Student: The target is a CarD-like protein from Phascolarctobacterium: MFAMGDRVVYPLHGGAIIKDIEAHIQDGETVKYYILQMLFDNMTVSVPVENAEKLGLRYIGDDETLAIIQNTLHEVPDVQTVKAISWNRRFQLYMQKIKSGSVAEVARIFKILTILERRKKISVGERRLLHSTKQILQSEIMLIKDVDAEKAGNWLERCCN

The starting design is an 82-residue minibinder: HRLRDPAMEIAEQLAAVVEEHYAESENLEIRISAEVDEEEGEATGTLTVFLDGEEINEFTAFYGDGDSVDEIVDDLKEFAVR

This is the structural model for those sequences.
Amino acid sequence: MFAMGDRVVYPLHGGAIIKDIEAHIQDGETVKYYILQMLFDNMTVSVPVENAEKLGLRYIGDDETLAIIQNTLHEVPDVQTVKAISWNRRFQLYMQKIKSGSVAEVARIFKILTILERRKKISVGERRLLHSTKQILQSEIMLIKDVDAEKAGNWLERCCN
Amino acid sequence: HRLRDPAMEIAEQLAAVVEEHYAESENLEIRISAEVDEEEGEATGTLTVFLDGEEINEFTAFYGDGDSVDEIVDDLKEFAVR
């Protein structure tokens, strides 16, 4: 169970801080929600407490997580294998992996899409996912290292080189 | 519209797959939308699935000019019901 002030990652959205836990009454029953304060958009997101683990909500990582990101971004992905799968199927598979909460998989997807962008072979859908995976990684790095968005982004970019 | 209509059709056919999957559920709601990127020659069809008032899935399919709607639907239907 998460508590107020906990630093978490919500799949698809990225790093957040639990601002509050609110109770709402639906059909005569009390339903509790985590209220997440997102780092980038000055927005809050409500996550049902009962479904938080199923939805992939997790604590931020530590130095081991940073090492995983760094090592994953140093790998050379097999771009030919990527092209063998249709974009529609690749998008669904990427979304499943992001929802799983695995930071290594998010980093791997981010690296693949970064390479496609550098080769000017990126679609609108791929660019949107590139932005999302970058935000997820960048926001978690901000929370782990206690640095601002610029420093986290610079660290991330250095890892991709 | 040459991009939007096929994207909407894909979303509609995938919504039917979701409805069959949840056929015994009383509180299923599916919202469908399409967006077009004229510059890139691409459209998306999106389904948002609610069960008992809660969003349980959001699914997006991509359509480019000349694509086959039936092939995309067949390719993606297993993902729509997760």

How does it sit?

Tutor: All structures and outcomes here are computed, with nothing measured experimentally. On the binder's third strand, Phe62 rests against target Trp87, Asn88 and Phe91, with a backbone hydrogen bond to Asn88. Binder Phe59 leans on target Gln92, to which Thr60 makes a backbone hydrogen bond.

On the binder's second helix, Asp75 hydrogen-bonds to target Ser86 and Arg89, Leu76 touches Asn88, Glu78 forms a salt bridge with Arg89, and Phe79 lies across Arg89, Gln92, Leu93 and Gln96. Glu40, in a binder loop, meets target Val124.

Student: What does F62V+F79N do?

Tutor: It is expected to reduce affinity greatly. Both aromatic rings go, one from beside target Trp87 and Phe91, the other from beside Leu93, and no reliable binding mode emerges. Lost packing is the likely cause, though neither edit can be singled out. The start remains the incumbent.

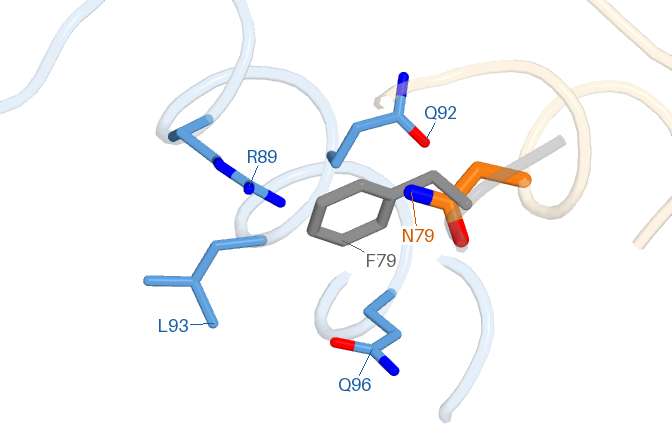
F79N is shown near target Arg89, Gln92, Leu93 and Gln96, with the old side chain gray, the new one orange and target residues blue. Only one of the repeated predictions is pictured each time, with dashes for its possible hydrogen bonds; a bond that most other predictions lack is treated as absent in the text.

Student: And E40D+R82Q?

Tutor: This variant is superior by the score and becomes the incumbent. Binder Asp40 touches target Val124 as glutamate did. At the binder's end, Arg82 had no stable contact, whereas Gln82 hydrogen-bonds to target Gln96. That pairing of amides may explain the gain, but the edits come together.

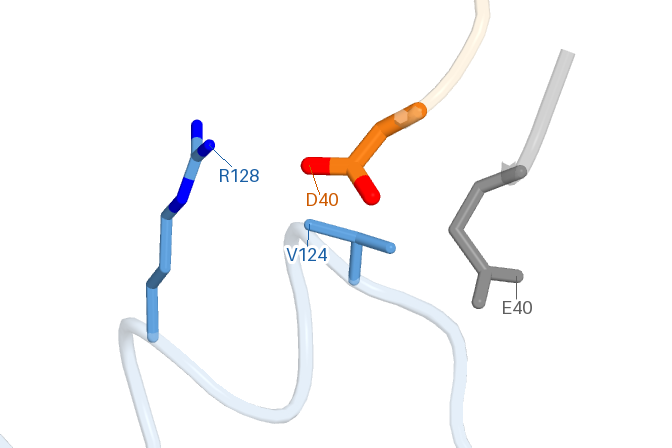
E40D is shown beside target Val124 and Arg128.

Student: How about F62L+E78W?

Tutor: By the score it is far inferior, and its placement is uncertain. Leucine lacks the flat ring that binder Phe62 sets against target Trp87 and Phe91, and tryptophan cannot replace Glu78's salt bridge to target Arg89. Either loss could matter.

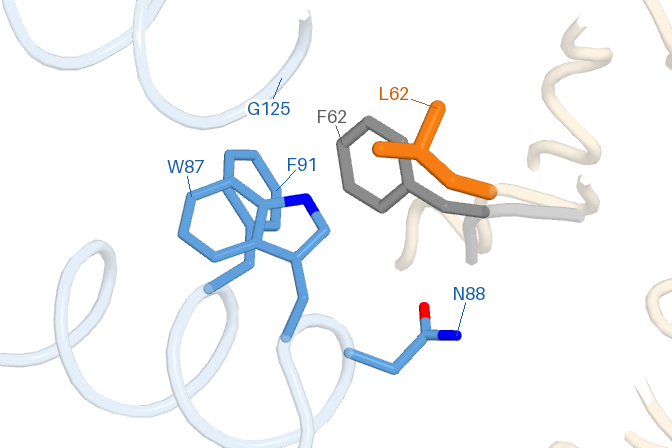
F62L is overlaid on the earlier design's pose, near target Trp87, Asn88 and Phe91.

Student: What happens with D40E+G64Y?

Tutor: The pair is expected to enhance affinity, and both edits are carried forward alongside Gln82. The restored Glu40 still meets target Val124. Binder loop position 64, previously without a lasting contact, now grazes target Trp87, and binder Glu42 gains a salt bridge to target Arg128. With so light a tyrosine contact, the benefit may be partly indirect.

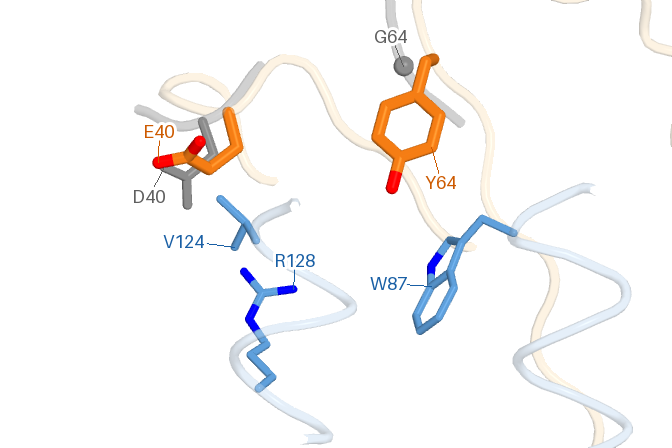
D40E and G64Y appear with target Trp87, Val124 and Arg128.

Student: What about L76D+E78D?

Tutor: It is much inferior to the incumbent by the score, with no dependable docking. Binder Leu76 nestles against target Asn88 and Arg89, where a partly buried charge could be costly. Asp78 keeps its negative charge but may be too short to reach Arg89.

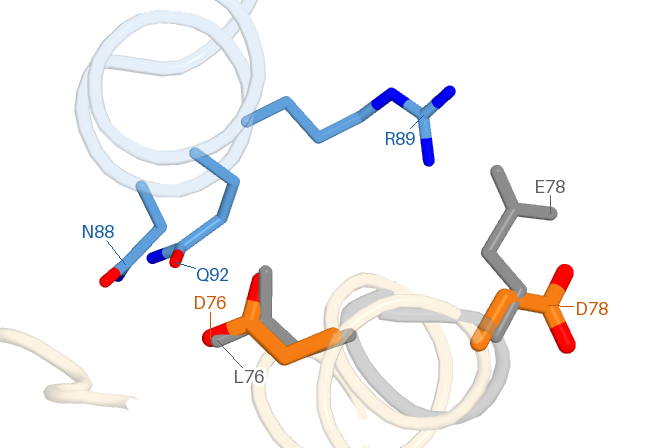
L76D and E78D are laid onto the earlier pose beside target Asn88, Arg89 and Gln92.

Student: And D75W+F79N?

Tutor: A large reduction in affinity is expected, and the complex cannot be modelled reliably. In the incumbent, Asp75 hydrogen-bonds to target Ser86 and also forms a salt bridge with Arg89. Bulky, neutral tryptophan seems ill suited there, while Asn79 gives up the ring that covered target Leu93.

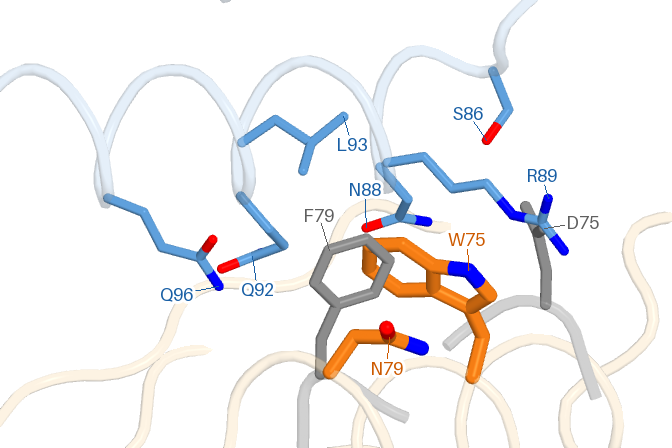
D75W and F79N are drawn with target Ser86, Arg89, Gln92, Leu93 and Gln96.

Student: What does D75N do alone?

Tutor: It is far inferior by the score, with no convincing bound arrangement. Asparagine is close to aspartate in size and can still form hydrogen bonds, which suggests that the negative charge matters beside target Ser86 and Arg89.

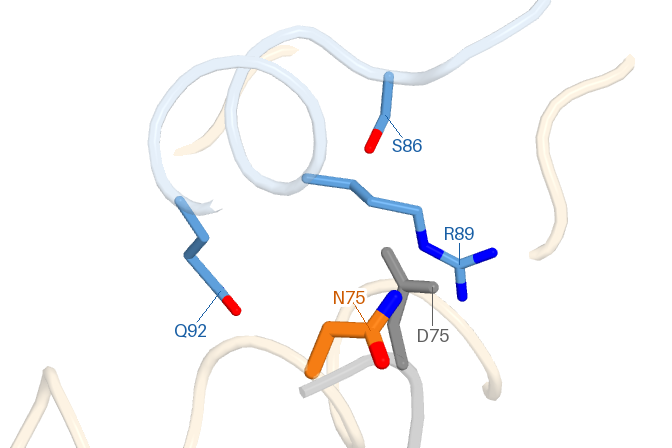
D75N is shown near target Ser86, Arg89 and Gln92.

Student: How does F59D fare?

Tutor: It is expected to reduce affinity sharply. Binder Phe59 lay against target Gln92, whereas this variant has no settled position. Aspartate is a poor strand former and is costly to take out of water, so it may disturb the strand that meets the target.

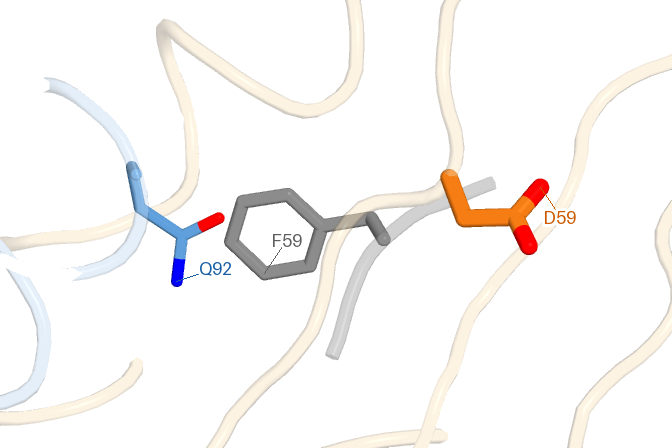
F59D is superimposed on the earlier pose next to target Gln92.

Student: And E40L?

Tutor: That is inferior by the score. Leucine keeps the loop's contact with target Val124, but binder Asp37 loses its salt bridge to target Arg128. An acidic loop may suit the area around that arginine better, even though valine is nonpolar.

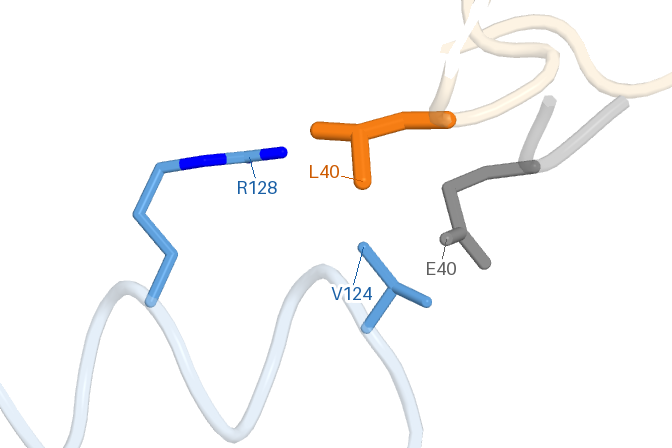
E40L appears beside target Val124 and Arg128.

Student: What comes of A61Q+F79R?

Tutor: Predicted affinity is greatly reduced, and no trustworthy pose results. Binder Ala61 only brushed target Asn88, so glutamine may crowd the strand. Arg79 replaces a well-packed ring with a positive charge near target Arg89, possibly causing repulsion.

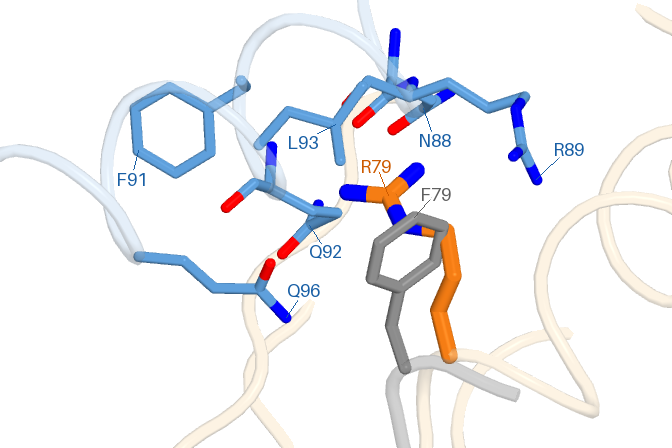
F79R is overlaid on the earlier pose among target Arg89, Gln92, Leu93 and Gln96.

Student: And S33D+T60I?

Tutor: It is about level by the score, so the incumbent stays. Position 33, on the binder's first strand, has no persistent target contact with either residue. Ile60 keeps threonine's hydrogen bond to target Gln92, presumably because a backbone bond depends little on the side chain.

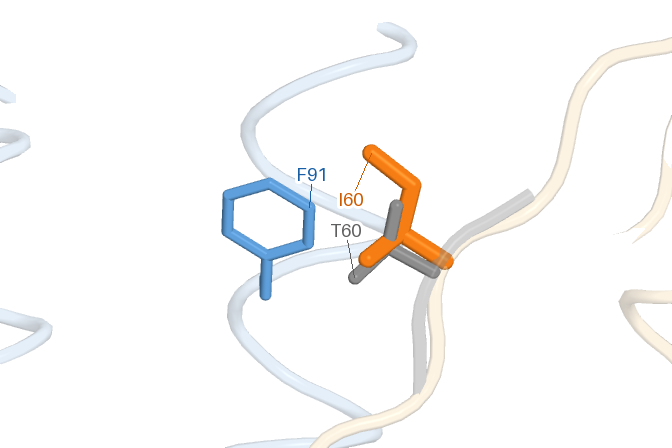
T60I is shown with target Phe91.

Student: What about F59E?

Tutor: By the score it is far inferior. The ring that met target Gln92 is gone, and the binder's placement becomes unclear. Glutamate's extra length does not avoid the penalty seen with aspartate, which points to negative charge as the problem here.

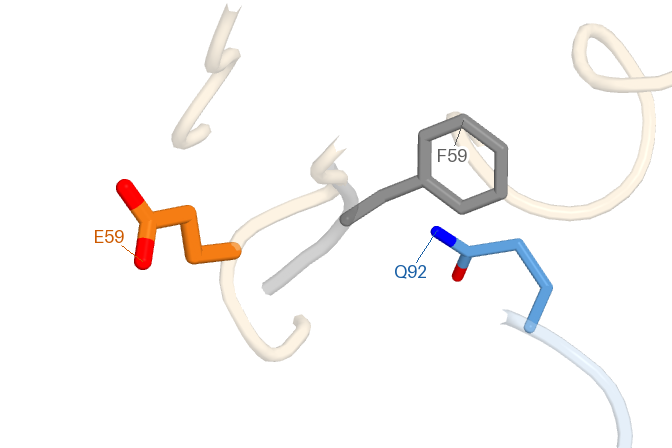
F59E is drawn beside target Gln92.

Student: How does D75A compare?

Tutor: It is expected to reduce affinity greatly and yields no credible complex. Alanine's methyl group can neither hydrogen-bond to target Ser86 nor pair with Arg89. Together with D75N, this suggests that the site needs the carboxylate.

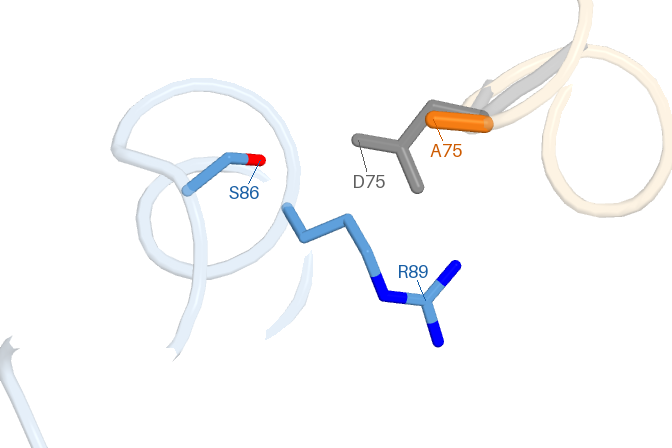
D75A is laid onto the earlier pose near target Ser86 and Arg89.

Student: And E40L+E42F?

Tutor: This variant is far inferior by the score, with its docking unresolved. E40L alone, beside target Val124, costs less, so the further drop probably comes from E42F. That edit removes the charge on the binder's second strand that paired with target Arg128.

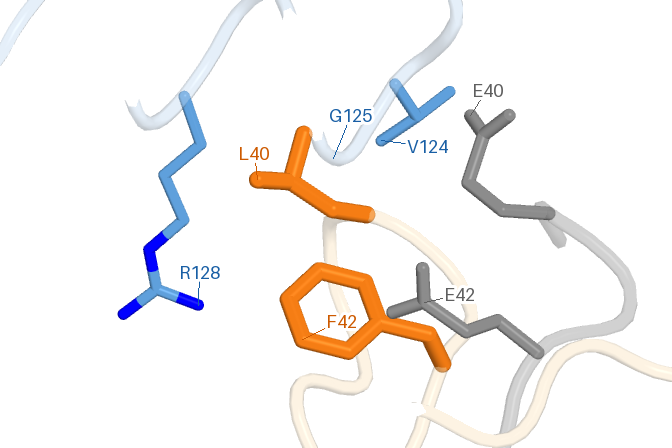
E42F and E40L appear with target Val124, Gly125 and Arg128.

Student: What does F59V do?

Tutor: It is expected to enhance affinity and becomes the incumbent. Val59 only skims target Gln92, where phenylalanine lay against it, but binder Thr60 now presses on target Phe91. Small, nonpolar valine suits strands and may let this one settle closer. Binder Asp75 loses its salt bridge to target Arg89 while keeping its hydrogen bonds, so that bridge alone cannot explain aspartate's value.

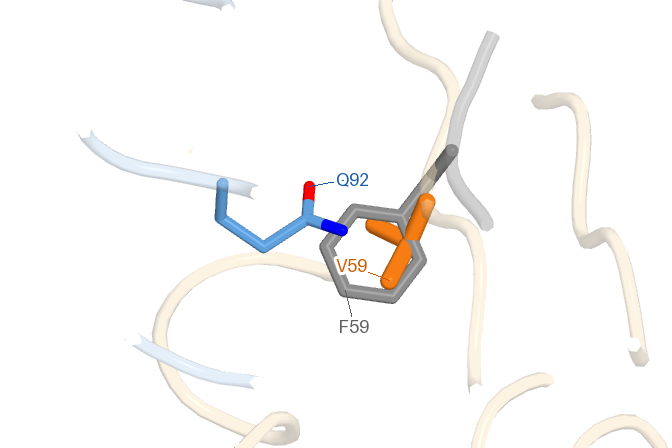
F59V is shown next to target Gln92.

Student: Which design comes out best overall?

Tutor: The one carrying F59V+G64Y+R82Q: HRLRDPAMEIAEQLAAVVEEHYAESENLEIRISAEVDEEEGEATGTLTVFLDGEEINEVTAFYYDGDSVDEIVDDLKEFAVQ

It is far superior to the start by the score, and its interface is predicted with confidence.

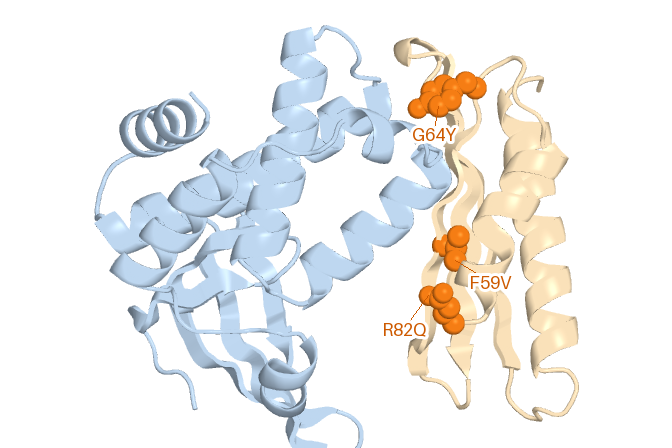
The final complex has the target in pale blue, the binder in pale orange and side chains that differ from the start as orange spheres.

Student: So what does this target want from a binder?

Tutor: The predictions favor phenylalanine at binder positions 62 and 79 and leucine at 76, covering the target helix from Trp87 to Leu93, although that evidence comes from paired edits. They favor aspartate at 75, facing target Ser86 and Arg89, with Glu78 alongside. Acidic binder residues at 37, 40 and 42 suit the area around target Val124 and Arg128.

On the binder's third strand, a small nonpolar residue is preferred at 59, while 60 bonds through its backbone and appears tolerant. Tyr64 and Gln82 belong to favorable pairs, with Gln82 reaching target Gln96. The predictions argue against negative charge at 59, neutral replacements at 75, nonpolar replacements at 40 and 42, and giving up the rings at 62 and 79.